Client: The target is Tail protein: MINYDFGDAAKALQVRLATFITDNAIDIPVKWYGGSGKFTTPDNSAWMRDTITVLDEIQDPCRWKRTEGFYTIDLFYPDDSGINSMYDTAKQLRVLFENQVFANVKCMNVENNPLPDEKPWLRLQLNINFYTEGM

The starting nanobody is: QVQLQESGGGLVQAGGSLRLSCAASGSISSIDYMGWYRQAPGKEREFVAAILWNGWTGYADSVKGRFTISRDNAKNTVYLQMNSLKPEDTAVYYCAVRGGDLYGRSYWGQGTQVTVSS

In silico complex, binder last:
Amino acid sequence: MINYDFGDAAKALQVRLATFITDNAIDIPVKWYGGSGKFTTPDNSAWMRDTITVLDEIQDPCRWKRTEGFYTIDLFYPDDSGINSMYDTAKQLRVLFENQVFANVKCMNVENNPLPDEKPWLRLQLNINFYTEGM
Amino acid sequence: QVQLQESGGGLVQAGGSLRLSCAASGSISSIDYMGWYRQAPGKEREFVAAILWNGWTGYADSVKGRFTISRDNAKNTVYLQMNSLKPEDTAVYYCAVRGGDLYGRSYWGQGTQVTVSS
Repeated sequence: MINYDFGDAAKALQVRLATFITDNAIDIPVKWYGGSGKFTTPDNSAWMRDTITVLDEIQDPCRWKRTEGFYTIDLFYPDDSGINSMYDTAKQLRVLFENQVFANVKCMNVENNPLPDEKPWLRLQLNINFYTEGM
Repeated sequence: QVQLQESGGGLVQAGGSLRLSCAASGSISSIDYMGWYRQAPGKEREFVAAILWNGWTGYADSVKGRFTISRDNAKNTVYLQMNSLKPEDTAVYYCAVRGGDLYGRSYWGQGTQVTVSS
């Protein structure tokens, strides 16, 4: 029986983000991947969204299994005053994930993706490359 | 406005058990995260355990296998069952709750003392 899977990686990633923003009083609502579906975007304040994407599953003959993917966090900040706060939050999230190992998850580089804004918000996407291994 | 009421702390001998409870009340439409943290004298506050809206849990390495977090969604209450307690578990334990609604606010309890004697 395989003791790891995509769900274990998703669990570790979301628990890590939720714990950090709670511990540091980052009072920014999150549209959680796999959430209840009752998220309403704020009118004039920041919010964020996470997404988990699986790229590859590699299985060798000895039943060792490797899953690679991205944990993606979109930051949305008000276009009139939010840019400094957005980059401050992004810096904290980069430190939280880049080159960190926790549970069975190894996070590698974090990339900032230059994506179009979603008016009326500025948008900055962090893309966290991760992999997990186990039997 | 949210209030958190913690209970269940106390003095216990090493190897013993305690069950902490934290009930959230007030203007809460949904709860994304409920967690326990602890702070020993002279140390920084550290994460202990958390449970998400979907039932996913996480634990600090120092408590895995000894502590179990659970929640009662109907009562907006989180529990921490602490077994096989050690003197190094002595700390003030804090409950934290994060709302899943428009403001994403985090709320903290006042703390409950856990003391594990050798």

Consultant: All structures and verdicts on binding here are computed, and none has been checked by experiment.

Client: Numbering straight along each chain, what does D32E+Y103R do to the binder?

Consultant: It gives a better predicted binder and becomes the best design so far. In CDR1, E32 hydrogen bonds to the target's W32 and rests against it, as D32 does. In CDR3, Y103 only grazes the target's D27, I28 and P29, whereas R103 forms a hydrogen bond to its S45. The longer acid or the new bond could be responsible.

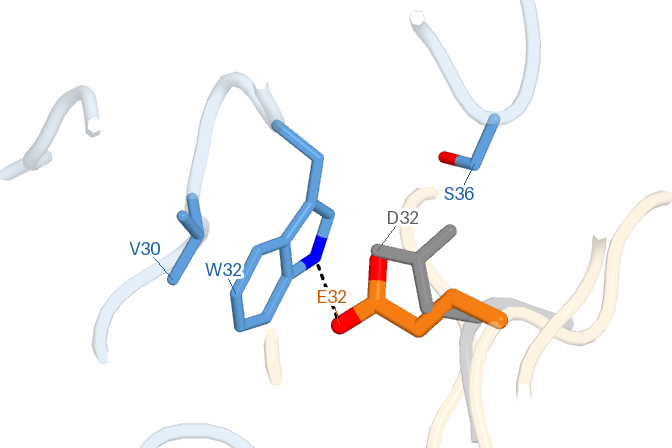
D32E beside the target's V30, W32 and S36, with the old side chain gray, the new one orange and target residues blue. Only one of the repeated predictions is pictured each time, with dashes for its possible hydrogen bonds; some don't hold up in repeat predictions, and the text doesn't count them.

Client: What about Y33N in CDR1?

Consultant: The predicted effect is strongly negative, with no reliable bound structure. The binder's Y33 lies across A18, T19 and T22 on a target helix and hydrogen bonds to T19. Asparagine is polar too, but probably too small to cover that surface.

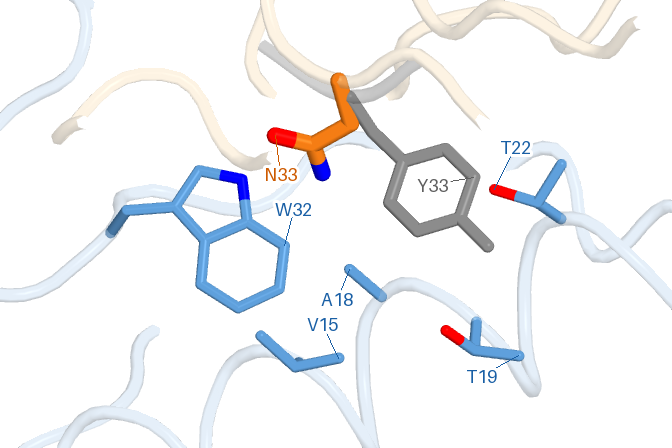
Y33N, laid onto the earlier pose, with the target's V15, A18, T19, T22 and W32.

Client: And S30N+L52F+S106G?

Consultant: That is a far poorer predicted binder, and its placement is uncertain. Beforehand, S30 has no consistent contact, L52 in CDR2 sits against the target's Q14 and V15, and S106 in CDR3 touches its T22. Phenylalanine might crowd the helix and glycine might loosen the loop, but the mutations cannot be judged separately.

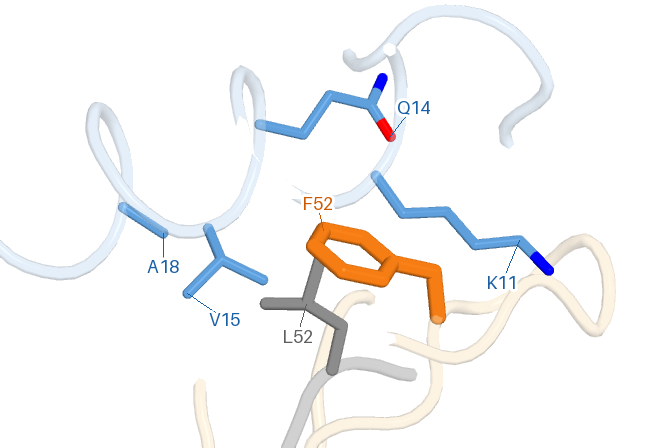
L52F near the target's K11, Q14, V15 and A18.

Client: How does E32L+R105M fare?

Consultant: The effect on predicted binding is sharply negative, and no dependable pose emerges. Leucine cannot make E32's hydrogen bond to the target's W32, while methionine removes a positive charge that just brushes its D27. Either loss could contribute.

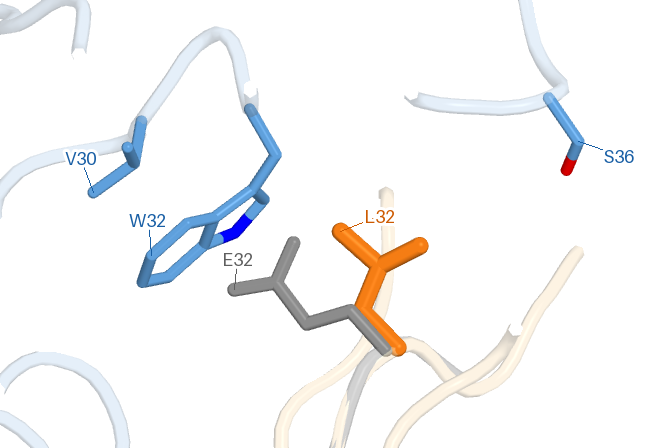
E32L with the target's V30, W32 and S36.

Client: What happens with A96Y, at the base of CDR3?

Consultant: Predicted binding is much poorer, with no trustworthy docking. A96 only skims the target's T22, and a tyrosine ring may need more room than that spot offers.

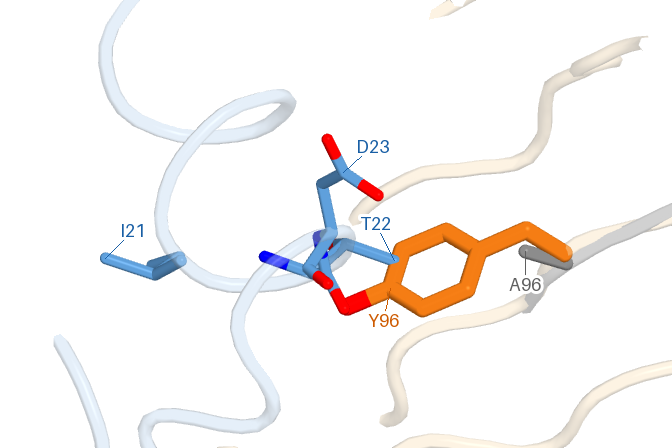
A96Y, laid onto the earlier pose, beside the target's I21, T22 and D23.

Client: And E32M on its own?

Consultant: This too is a far poorer predicted binder without a settled pose. Methionine is long and flexible like glutamate, but uncharged and a weak hydrogen bond acceptor. That suggests the target's W32, whose ring carries an NH donor, needs a polar partner as well as surface contact.

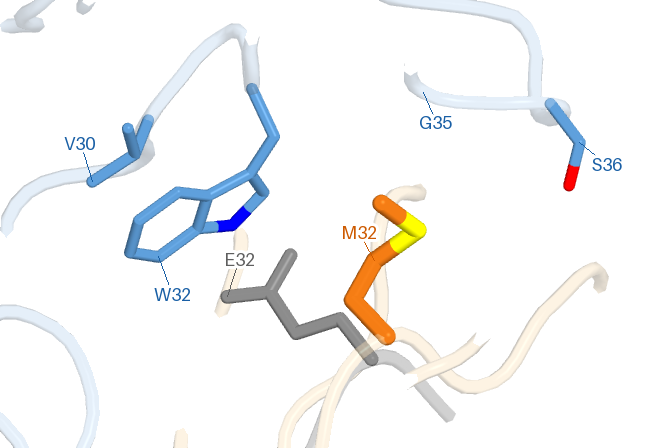
E32M with the target's V30, W32, G35 and S36.

Client: What does G104M do in CDR3?

Consultant: The predicted effect is neutral, so G104 stays. Glycine lightly touches the target's loop from I26 to P29, while methionine grazes only D27. The framework's W108 also loses contact with the target's T22 and D23. The added bulk seems to find nothing to grip.

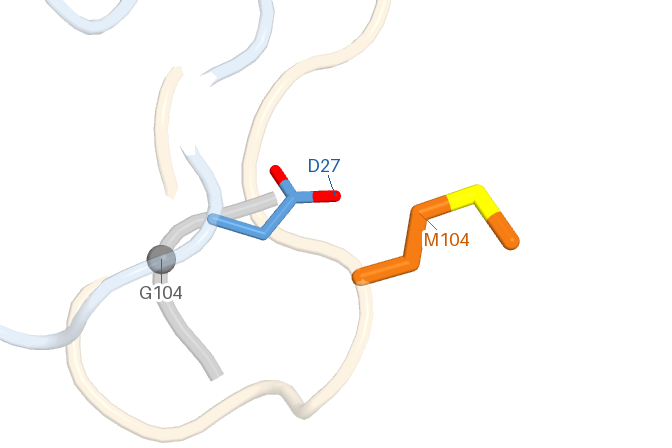
G104M near the target's D27, with the old binder laid onto the new pose.

Client: How about E32Y+T57S?

Consultant: The variant is a much poorer predicted binder and cannot be placed with confidence. Tyrosine replaces the acid facing the target's W32 with a bulky ring, and T57 in CDR2 had only faint contact with its K11 and V15. Given E32M, I suspect the lost acid, though T57S may contribute.

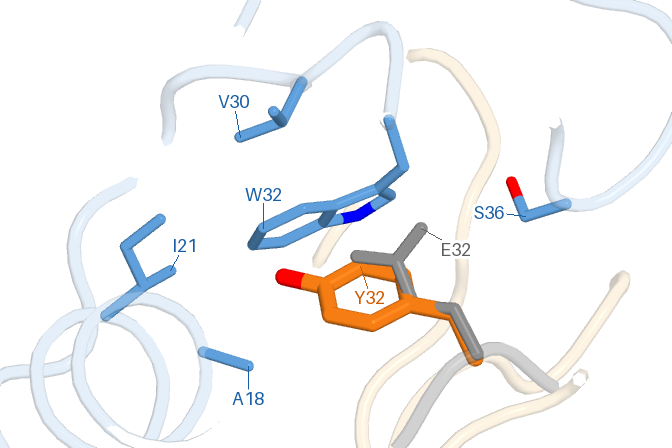
E32Y among the target's A18, I21, V30, W32 and S36.

Client: And E32D+W56Y?

Consultant: Predicted binding is about level, and neither mutation is kept. D32 retains the hydrogen bond and contact with the target's W32, and Y56 in CDR2 lies against its A10 and K11 as tryptophan did. The framework's Y37 slips off the target's T19, and W108 off D23. Either acid appears workable at binder position 32.

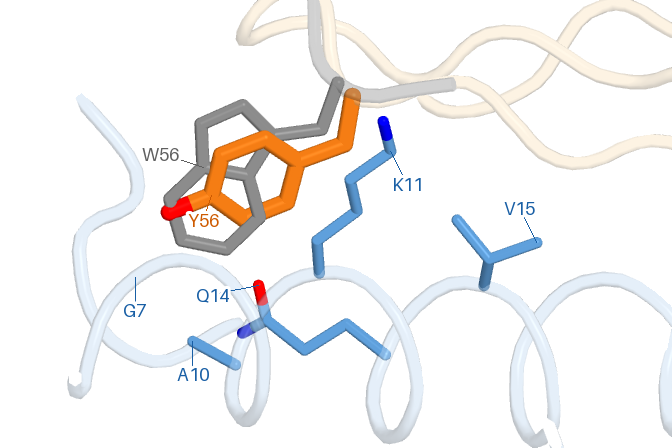
W56Y with the target's G7, A10, K11, Q14 and V15.

Client: What comes of L102G in CDR3?

Consultant: The predicted effect is positive, making this the best design so far. L102 has no lasting contact, and G102 merely brushes the target's P29. So light a touch hardly explains the gain; perhaps the loop settles more easily without an exposed hydrophobic side chain.

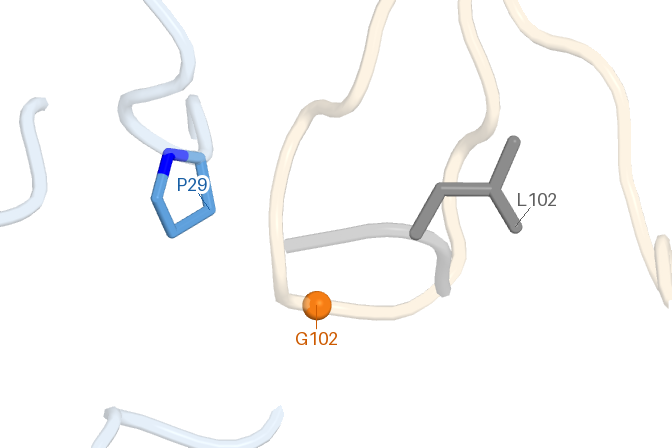
L102G near the target's P29, with the old binder laid onto the new pose.

Client: What about Y33H+N54A?

Consultant: Together they make a far poorer predicted binder with no credible pose. N54 in CDR2 only grazes the target's Q14, whereas the binder's Y33 has broad contact with the helix. Histidine is aromatic but shorter and may fall short of the target's T19, although this pair does not isolate it.

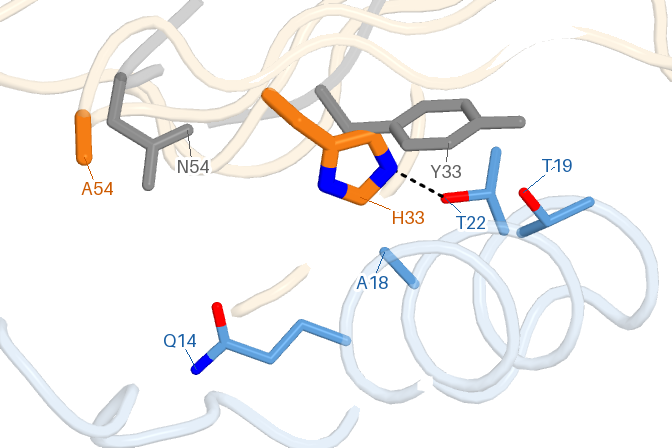
Y33H+N54A with the target's Q14, A18, T19 and T22.

Client: And W53H+G104F?

Consultant: The predicted effect is negative. W53 in CDR2 covers the target's W32 and G35, but the smaller histidine keeps only W32. F104 settles against the target's P29, and the binder's N54 and W56 engage Q14 while R98 reaches T22. Meanwhile, the framework's R45 loses its hydrogen bond to the backbone of the target's D23, and W108 leaves T22. The new contacts apparently fail to offset the losses.

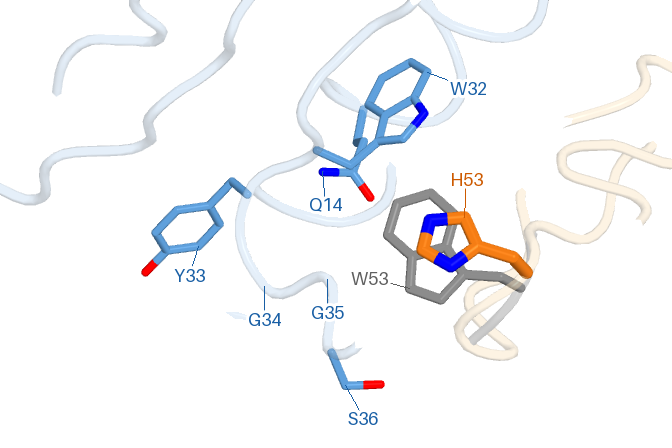
W53H with the target's Q14, W32, Y33, G34, G35 and S36.

Client: How does Y33D do?

Consultant: It is a much poorer predicted binder. Aspartate scarcely reaches the target's A18 and W32, and tyrosine's contacts with T19 and T22 are gone. The binder's E32 no longer rests on W32, Y37 shifts from T19 to T22, and R98 loses a hydrogen bond to the backbone of the target's I26. As with asparagine and histidine, a shorter side chain seems unable to replace tyrosine.

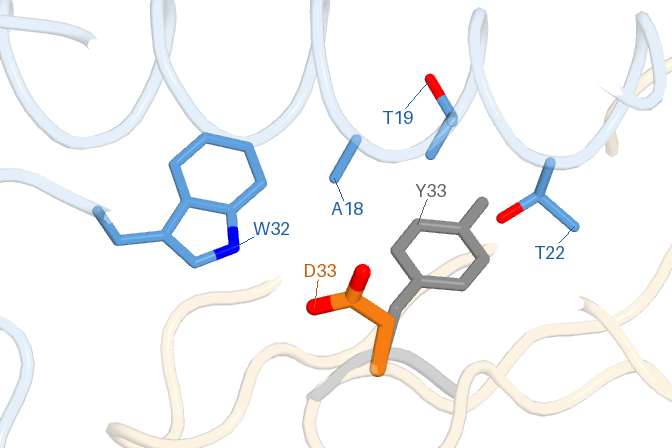
Y33D with the target's A18, T19, T22 and W32.

Client: What does M34G+L52I+W56G give?

Consultant: A better predicted binder, which becomes the best design so far. Binder position 34, in CDR1, has no steady contact before or after. I52 keeps leucine's hold on the target's Q14 and V15, while G56 gives up tryptophan's contact with A10 and only skims K11 and V15. The binder's N54 now leans on K11 and hydrogen bonds to Q14, and S106 bonds to the target's D27, though Y37 loses T19. Removing the large ring may let CDR2 sit closer, but no single mutation can take the credit.

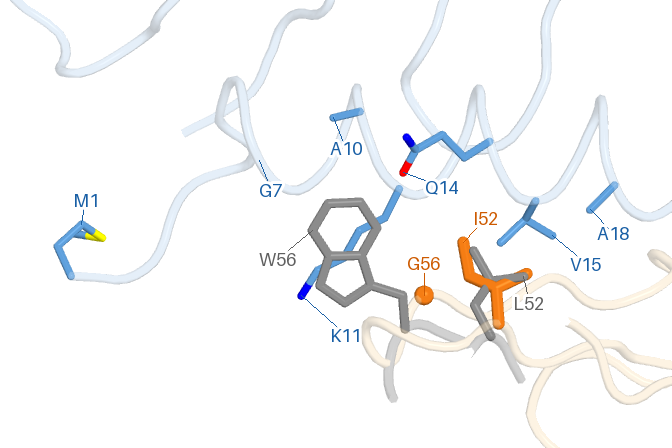
L52I+W56G with the target's M1, G7, A10, K11, Q14, V15 and A18.

Client: And A96L?

Consultant: Predicted binding is poorer. Leucine presses on the target's T22 more fully than alanine, and the binder's Y37 gains a hydrogen bond to D23. However, R45 loses both its salt bridge and its backbone hydrogen bond with the target's D23, and N54 leaves K11. Taken with A96Y, this suggests that bulk here disturbs the surrounding fit.

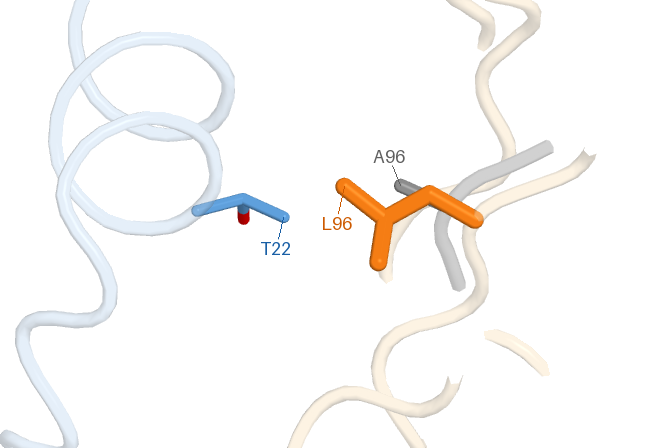
A96L beside the target's T22.

Client: What about G102N?

Consultant: The predicted effect is negligible, so G102 stays. Glycine brushes the target's P29 and F39, while asparagine makes no consistent contact. Those touches seem dispensable, so the earlier gain may owe more to removing leucine than to glycine itself.

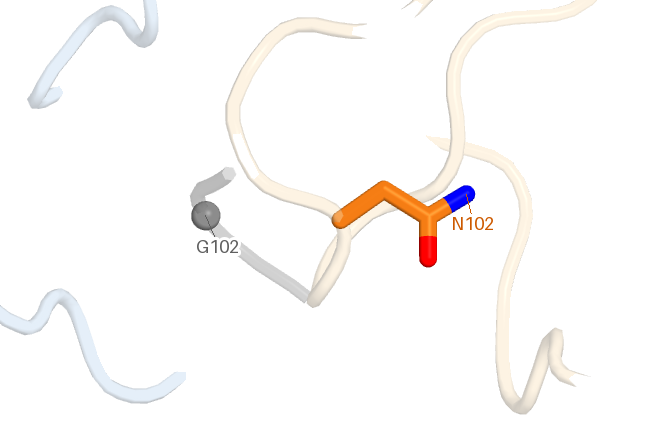
G102N, with the old binder laid onto the new pose and no target residue close enough to draw.

Client: Which design is best overall?

Consultant: The one carrying D32E+M34G+L52I+W56G+L102G+Y103R, a far better predicted binder than the start, with a confidently modelled interface: QVQLQESGGGLVQAGGSLRLSCAASGSISSIEYGGWYRQAPGKEREFVAAIIWNGGTGYADSVKGRFTISRDNAKNTVYLQMNSLKPEDTAVYYCAVRGGDGRGRSYWGQGTQVTVSS

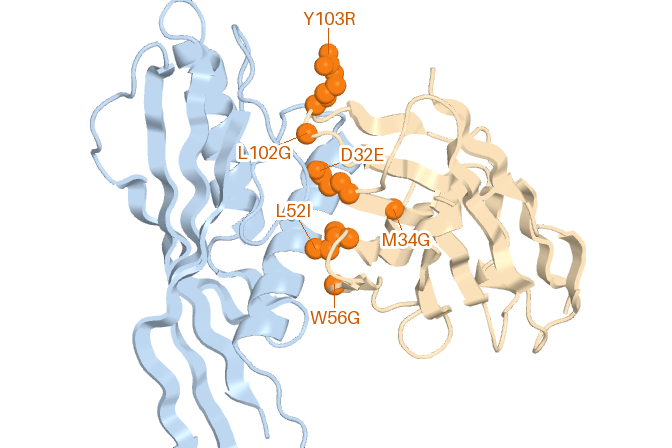
The final complex, with the target pale blue, the binder pale orange and side chains that differ from the start as orange spheres.

Client: So what does this target want from a binder?

Consultant: The predictions favor tyrosine at binder position 33, covering the target's A18, T19 and T22, and an acid at 32 to hydrogen bond with its W32. In CDR2, the favored design has an aliphatic side chain at 52 against Q14 and V15, tryptophan at 53 spanning Q14, W32 and G35, and asparagine at 54 bonding to Q14. Position 56 needs no ring.

The best model also pairs the binder's R45 and Y37 with the target's D23, F47 with T19, W108 with T22, R98 with I21 and the I28 backbone, and S106 with D27. None of these is mutated alone, so their individual importance is less certain.

The predictions favor keeping binder position 96 small and 102 small or polar, and show no benefit from bulk at 104. They argue against shortening the tyrosine at 33, removing the acid at 32, or adding contacts at the expense of R45's hold on the target's D23.